Scientist: The target is an ABM domain-containing protein from Streptomyces: MAILMHATVPGITAEQYDALHAELLSIPGMFDGCLSHVCVVSPEGLDIYDVWESELHANVFAEKMMPVVEAQGWHSTGGRPEAFPVHNYGFPGITE

The starting antibody Fv, numbered sequentially along each chain, is: VH: EVTLKESGPALVKPTQTLTLTCTFSGFSLSETLVEVGWIRQPPGKALEWLANILWFGGKVYNPSLKNRLTISKDTSKNQVVLTMTNMDPVDTATYYCARIYDREDVVWGQGTMVTVSS VL: DIQMTQSPSSLSASVGDRVTITCLASEDIRNDLAWYQQKPGKAPKLLIYAADNLESGVPSRFSGSGSGTDYTLTISSLQPEDFATYYCQQLYLFPETFGGGTKVEIK

In silico complex, binder last:
Amino acid sequence: MAILMHATVPGITAEQYDALHAELLSIPGMFDGCLSHVCVVSPEGLDIYDVWESELHANVFAEKMMPVVEAQGWHSTGGRPEAFPVHNYGFPGITE
Amino acid sequence: EVTLKESGPALVKPTQTLTLTCTFSGFSLSETLVEVGWIRQPPGKALEWLANILWFGGKVYNPSLKNRLTISKDTSKNQVVLTMTNMDPVDTATYYCARIYDREDVVWGQGTMVTVSS
Amino acid sequence: DIQMTQSPSSLSASVGDRVTITCLASEDIRNDLAWYQQKPGKAPKLLIYAADNLESGVPSRFSGSGSGTDYTLTISSLQPEDFATYYCQQLYLFPETFGGGTKVEIK
Repeated sequence: MAILMHATVPGITAEQYDALHAELLSIPGMFDGCLSHVCVVSPEGLDIYDVWESELHANVFAEKMMPVVEAQGWHSTGGRPEAFPVHNYGFPGITE
Repeated sequence: EVTLKESGPALVKPTQTLTLTCTFSGFSLSETLVEVGWIRQPPGKALEWLANILWFGGKVYNPSLKNRLTISKDTSKNQVVLTMTNMDPVDTATYYCARIYDREDVVWGQGTMVTVSS
Repeated sequence: DIQMTQSPSSLSASVGDRVTITCLASEDIRNDLAWYQQKPGKAPKLLIYAADNLESGVPSRFSGSGSGTDYTLTISSLQPEDFATYYCQQLYLFPETFGGGTKVEIK
């Protein structure tokens, strides 16, 4: 069902992330099925946490994203993605 | 049962392009956290990692060989293909493909010997 | 890139000896380390995954230990079939580098 994807991306700056993210947002349907997106910046690089509606949504995104990453010249792709099944997902602080 | 088998030429001339195919069964490359990689070993020398292709199509290469390597997959045929350009006698080695699952479970093919010589 | 320094490069031992092989990573690899055994003319065989987990079918005389940057493969009582070359590999970050190997020879 829903899946949490985590990637550690060493040696990438917040500015490089912003450029990639802006380009991805401009592509129609790129984030179909994305329930949440979190980018954590540290001196060592980035940690990305996405929750997707399904494994299929996450995999389609990853396939579409890879050409864009390559075109932007990210030279260190040393980070390996991890995936975890989601037992529970929500925003308990949000009421309406 | 997971199995992998390498195929390609046993002999390549210098400057030619090597094309190797890994044919596998017992898993799909579209399964999350599955990778197929290539490793080589020159006679009497250590193992050297070449490239991996990930389930979502991500590709990663040994930086020292990046300009010479291309990895691709054909999911319908359960195949991964490695191409290495401008072969040289120092590239003589046994070439292995392997499946890696979740950074842990590694299953190797039997390997194929490639000799680069005039 | 993470460099893996494996030592010793070779050793001579007798049947029944305790053998210790080490791998030192240039940075923390978070226990994402495999140990392989390779006999001449054969593909490597997975012995230990995630630093200290014994692969199914591998004899219990093999064990892995360590954390962070320092990892060890131990053979508690060397058997005739254990004369081989041993490799470590880190699987934490690409490129997935191997150690240089340790050839275990009969004394």

Colleague: All structures and binding outcomes here are computed predictions, and none has been measured.

Scientist: Does swapping light-chain F to N at position 94 damage the interface?

Colleague: Yes, predicted binding suffers badly. In the starting design, this CDR-L3 ring rests against target R80. Asparagine probably offers too little surface to replace it, though the variant has no reliable pose to confirm that.

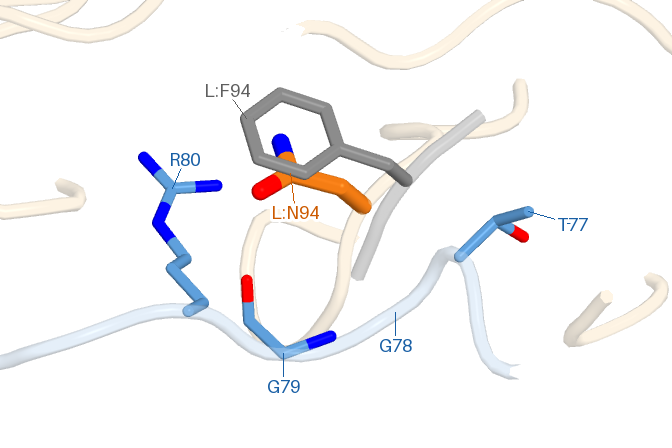
Light-chain F to N at position 94, with the old side chain gray, the new one orange, and target T77, G78, G79 and R80 blue. Only one of the repeated predictions is pictured each time, with dashes for its possible hydrogen bonds; the text follows the consensus of the predictions, so the two can differ.

Scientist: Is light-chain E to Y at position 96 favourable or unfavourable?

Colleague: Strongly unfavourable, by prediction. This CDR-L3 glutamate forms a salt bridge with target R80, which neutral tyrosine cannot do. The new complex is too uncertain to inspect, but losing the charge is a plausible cause.

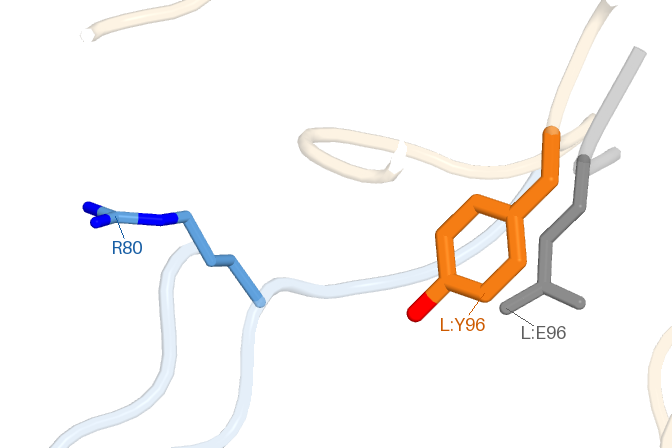
Light-chain E to Y at position 96, beside target R80.

Scientist: How would you characterise heavy-chain I to V at position 100?

Colleague: Predicted binding is about unchanged, so the start remains the running best. Either CDR-H3 side chain only grazes target R80. Heavy-chain T32 gains a hydrogen bond to target N59, and heavy-chain L33 meets target A83, without evident benefit.

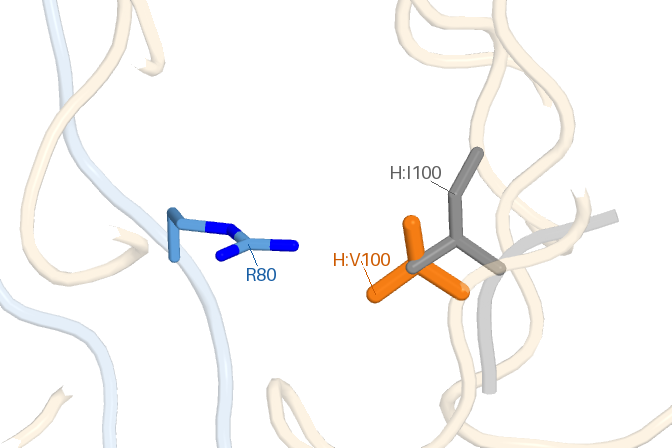
Heavy-chain I to V at position 100, with target R80.

Scientist: Would heavy-chain L to E at position 54 hurt binding?

Colleague: Yes, it likely would. The CDR-H2 leucine lies against target P81, a nonpolar ring that probably makes a poor neighbour for a charge. Where the glutamate settles is uncertain.

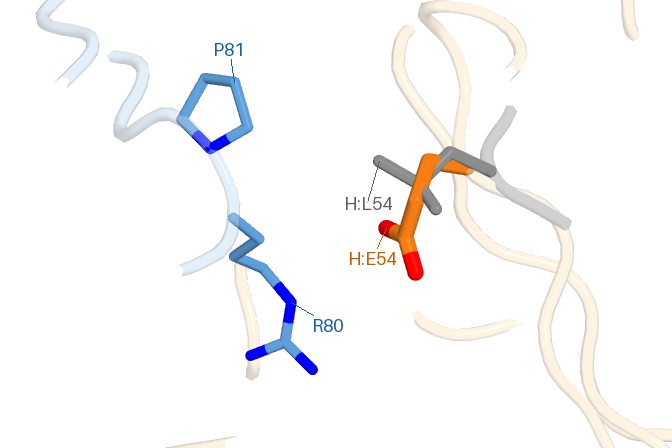
Heavy-chain L to E at position 54, near target R80 and P81.

Scientist: Does heavy-chain V to H at position 60 work for or against binding?

Colleague: For it, in the prediction, and this design becomes the running best. Valine has no consistent target contact from this CDR-H2 position, whereas the longer histidine reaches target S76. Heavy-chain T32 and L33 also gain contacts with target N59 and A83, but those accompany the neutral swap at heavy-chain 100 too, so the added reach seems the better explanation.

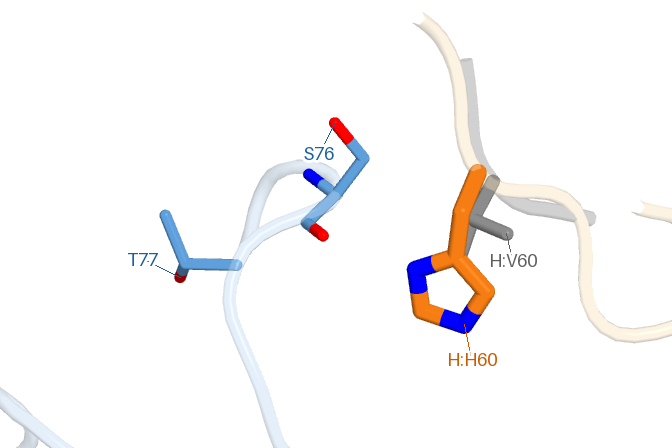
Heavy-chain V to H at position 60, with target S76 and T77.

Scientist: With that histidine kept, what comes of heavy-chain R to E at position 103?

Colleague: Modelled binding is impaired. The CDR-H3 arginine touches target R80 and E82 and hydrogen-bonds to the R80 backbone. Glutamate makes a salt bridge with R80, but the binder shifts. Heavy-chain T32 loses target E55, while the backbones of heavy-chain S30 and T32 now bond to target N59. An attractive charge pair apparently cannot repay the rearrangement.

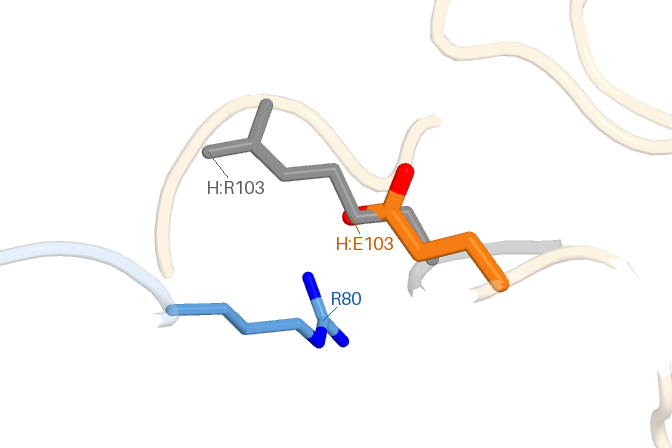
Heavy-chain R to E at position 103, near target R80, with the old binder laid onto the new pose.

Scientist: Is heavy-chain R to Y at position 103 damaging?

Colleague: Yes, computed binding falls sharply. Tyrosine still lies against target R80 and E82, adds target P81, and bonds to the backbone of P81 instead of R80. Losing the positive charge near E82 may matter, but the contacts don't explain so large a drop.

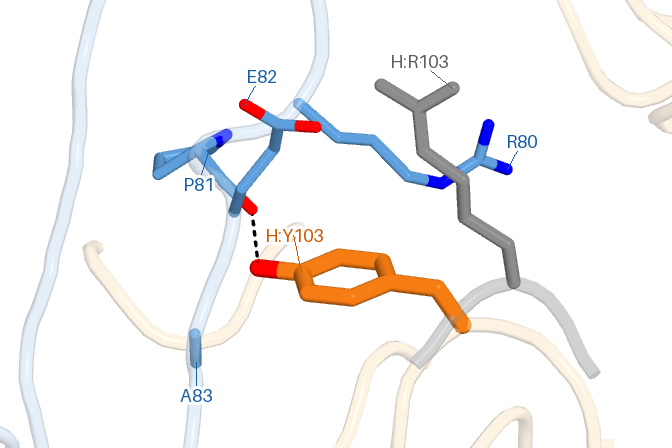
Heavy-chain R to Y at position 103, with target R80, P81, E82 and A83 and the old binder overlaid on the new pose.

Scientist: Is the light-chain swap of L to R at position 91 favourable?

Colleague: It is predicted to be unfavourable. Either CDR-L3 residue hydrogen-bonds to target R80 through its backbone, but arginine brings a like charge close, which probably repels. Heavy-chain R103 also loses its bond to the R80 backbone, and heavy-chain L33 leaves target E82.

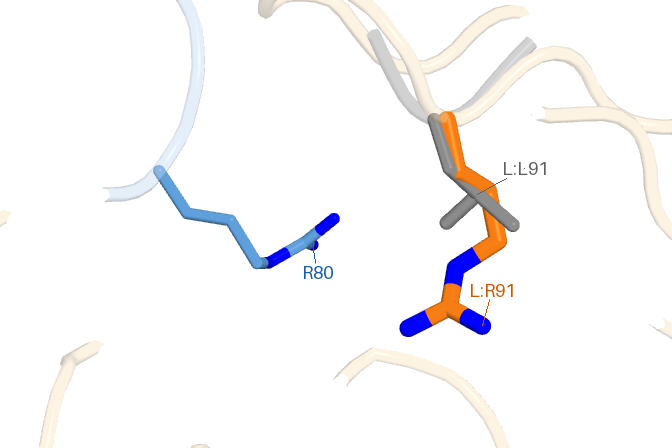
Light-chain L to R at position 91, beside target R80.

Scientist: What is the outcome of light-chain E to D at position 96?

Colleague: Improved predicted binding, so the swap joins heavy-chain H60 in the running best. Both acids form a salt bridge with target R80. Aspartate is one carbon shorter and may hold the charge in a better place, though the contacts alone don't distinguish them.

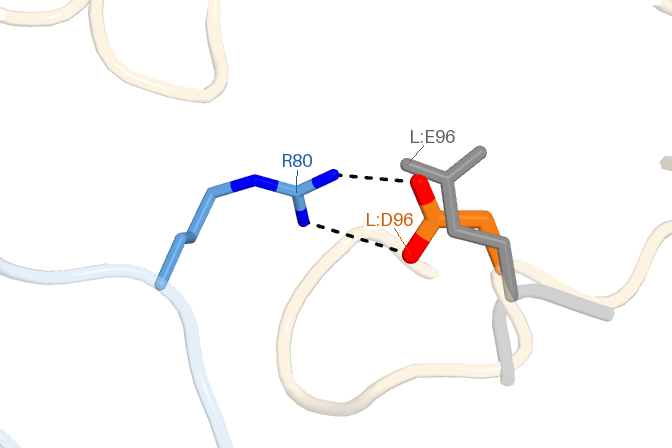
Light-chain E to D at position 96, with target R80.

Scientist: On this background, does light-chain F to N at position 94 harm the interface?

Colleague: Yes, binding likely suffers. Asparagine keeps both the contact with target G78 and the backbone-to-backbone hydrogen bond to it, but loses phenylalanine's contact with target R80. That suggests the ring's value lies in supporting the arginine.

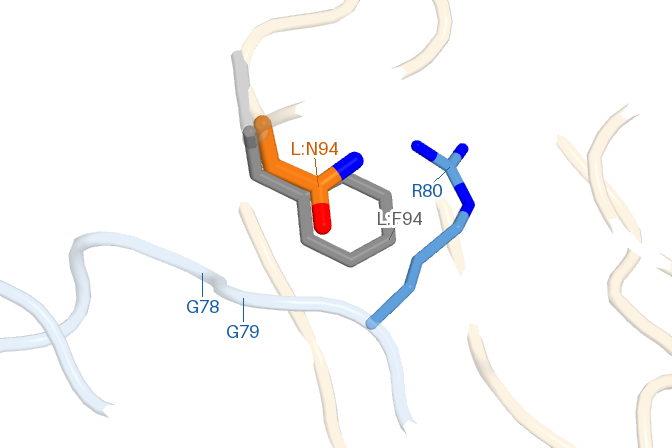
Light-chain F to N at position 94, near target G78, G79 and R80.

Scientist: Which way does heavy-chain E to W at position 35 move binding?

Colleague: Unfavourably, as modelled. The CDR-H1 glutamate touches target R80 and forms a salt bridge with it, while tryptophan only touches it. Light-chain L93 also loses its contact with target G78, and light-chain F94 its hydrogen bond there, so the bulky ring may disturb the neighbouring fit.

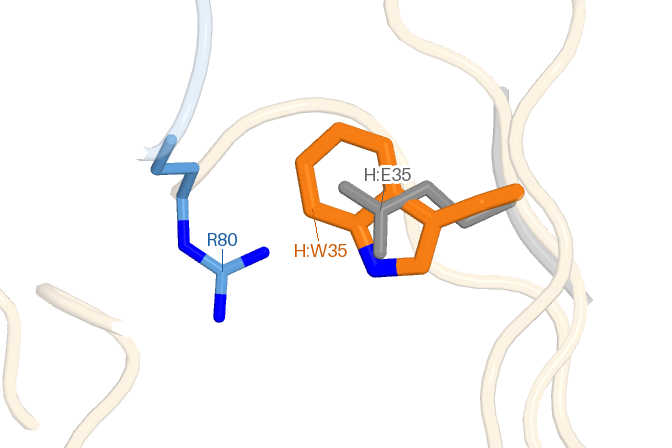
Heavy-chain E to W at position 35, beside target R80.

Scientist: How does the design with heavy-chain R to G at position 103 fare?

Colleague: Binding is expected to weaken. Arginine leans on target R80 and E82, whereas glycine holds no lasting contact. The binder shifts much as it does with glutamate here, again parting heavy-chain T32 from target E55. The long side chain may help set the binder's orientation.

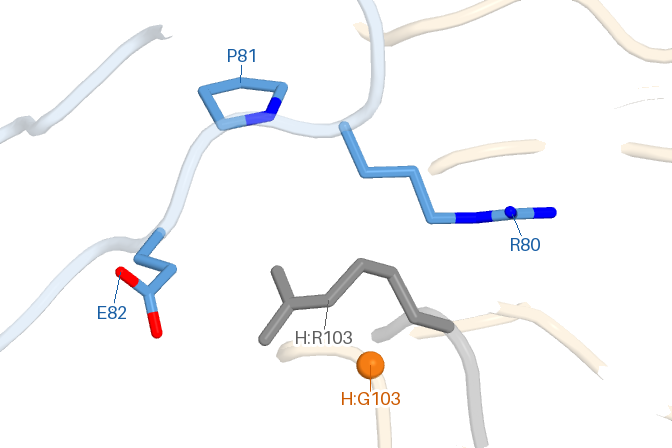
Heavy-chain R to G at position 103, with target R80, P81 and E82.

Scientist: Does heavy-chain E to S at position 35 damage the interface?

Colleague: No, it likely benefits binding, and it enters the running best. Serine gives up the salt bridge and only brushes target R80. That arginine gains a hydrogen bond from the backbone of heavy-chain D102 and loses one from light-chain L91, while heavy-chain H60 comes back against target S76. Since tryptophan also removes the charge, serine's advantage may be the room it leaves.

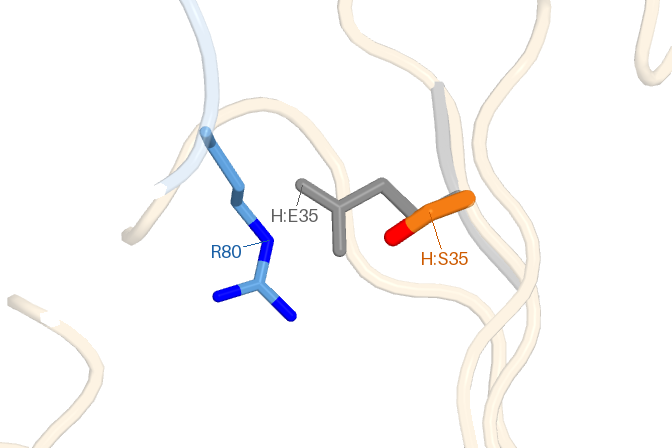
Heavy-chain E to S at position 35, near target R80.

Scientist: Would you call heavy-chain T to S at position 32 favourable or unfavourable?

Colleague: Unfavourable, according to the prediction. Both CDR-H1 residues hydrogen-bond to target E55 and N59 and sit against E55, so the contacts leave this unexplained. Threonine's extra methyl group might steady its hydroxyl against the target helix.

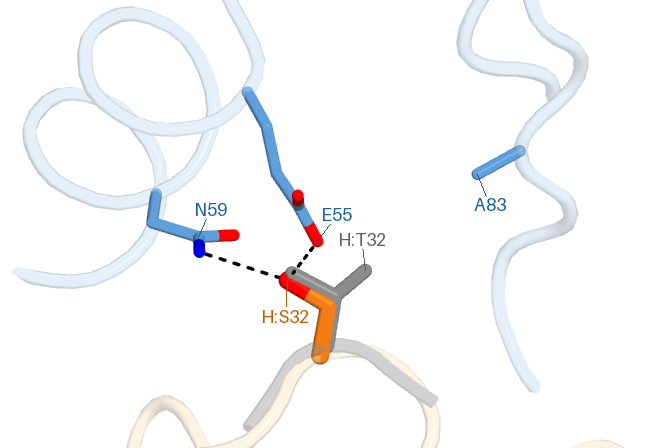
Heavy-chain T to S at position 32, with target E55, N59 and A83.

Scientist: Characterise the effect of heavy-chain V to N at position 106.

Colleague: Predicted binding is severely impaired. This CDR-H3 valine has no regular contact with the target, and the variant cannot be placed with confidence, so contacts offer no answer. The valine may support the loop's shape from within the antibody.

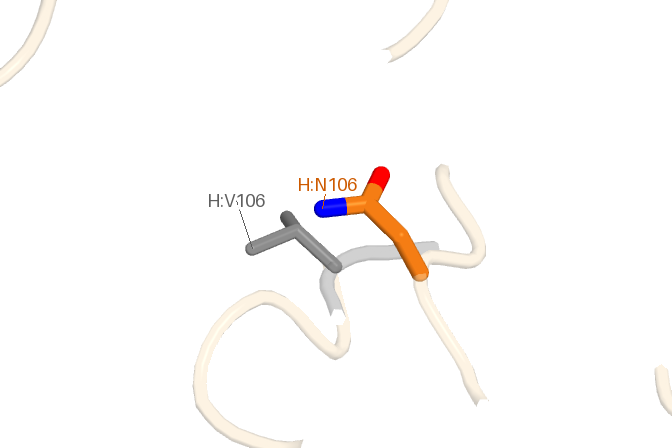
Heavy-chain V to N at position 106, laid onto the earlier design's pose, with no target residue close enough to draw.

Scientist: Is there a cost to light-chain L to S at position 93?

Colleague: Yes, a large one in computed binding. The CDR-L3 leucine covers target G78, while serine makes no stable contact. Light-chain F94 and heavy-chain D102 lose their hydrogen bonds to target G78 and R80, respectively, and heavy-chain R103 loses a salt bridge to target E82. Leucine may help seat this whole stretch of the target.

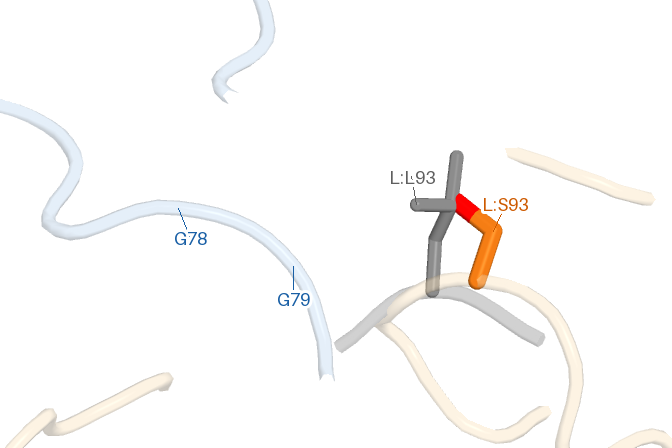
Light-chain L to S at position 93, near target G78 and G79.

Scientist: Does light-chain D to Y at position 96 help or hinder?

Colleague: It is expected to hinder binding greatly. Aspartate pairs with target R80, and the tyrosine design yields no trustworthy pose. Tyrosine fares badly in place of either acid, which suggests this site needs a negative charge, little bulk, or both.

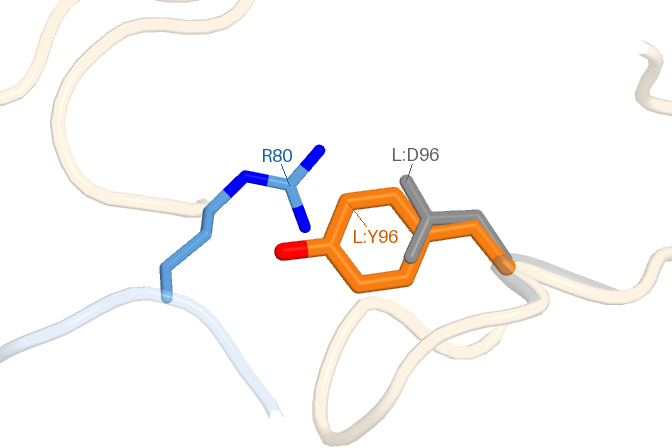
Light-chain D to Y at position 96, laid onto the earlier design's pose beside target R80.

Scientist: What happens with heavy-chain T to D at position 32?

Colleague: Modelled binding is much poorer. Aspartate stays against target E55 but loses threonine's hydrogen bonds to it and to target N59, probably because a hydroxyl donor gives way to a repelling charge. Heavy-chain H60 also loses touch with target S76.

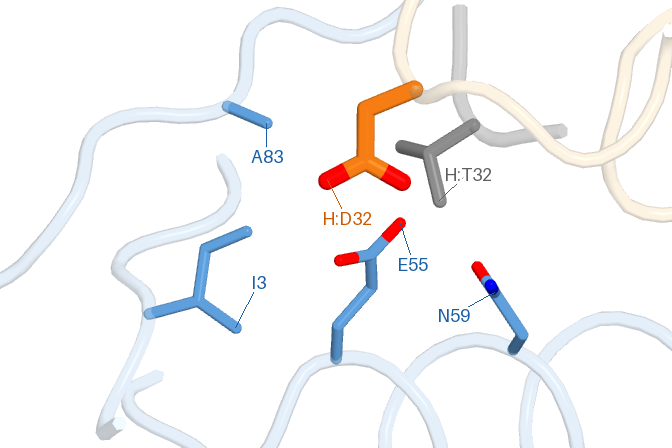
Heavy-chain T to D at position 32, with target I3, E55, N59 and A83.

Scientist: Which design ranks best overall?

Colleague: The one combining heavy-chain V to H at position 60, light-chain E to D at position 96 and heavy-chain E to S at position 35. Its predicted binding is far better than the start's, with moderate confidence in the modelled interface.

Its sequence is: VH: EVTLKESGPALVKPTQTLTLTCTFSGFSLSETLVSVGWIRQPPGKALEWLANILWFGGKHYNPSLKNRLTISKDTSKNQVVLTMTNMDPVDTATYYCARIYDREDVVWGQGTMVTVSS VL: DIQMTQSPSSLSASVGDRVTITCLASEDIRNDLAWYQQKPGKAPKLLIYAADNLESGVPSRFSGSGSGTDYTLTISSLQPEDFATYYCQQLYLFPDTFGGGTKVEIK

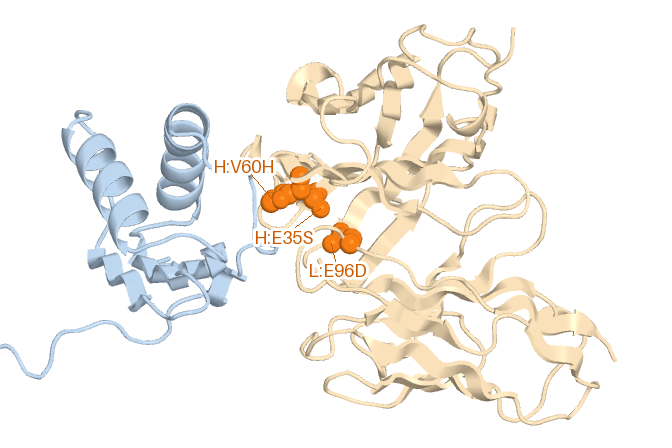
The whole final complex, with the target pale blue, the binder pale orange and the side chains that differ from the start as orange spheres.

Scientist: So what does this target want from a binder?

Colleague: The predictions favour a close fit around target R80 and its loop: a short acid at light-chain 96, an aromatic ring at light-chain 94 and a small residue such as serine at heavy-chain 35. They also favour light-chain L93 against target G78, heavy-chain H60 reaching target S76, and heavy-chain R103 linking the R80 backbone with target E82.

On the target helix, they prefer heavy-chain T32, bonded to E55 and N59. Heavy-chain W55 and F56 span that helix and target P81, though no swap tests them.

They disfavour like charges beside target R80 or E55, tyrosine at light-chain 96, tryptophan at heavy-chain 35, and the polar replacements tried for light-chain L93 and F94 and heavy-chain L54 and V106. A salt bridge to R80 appears to pay only where it suits the surrounding fit.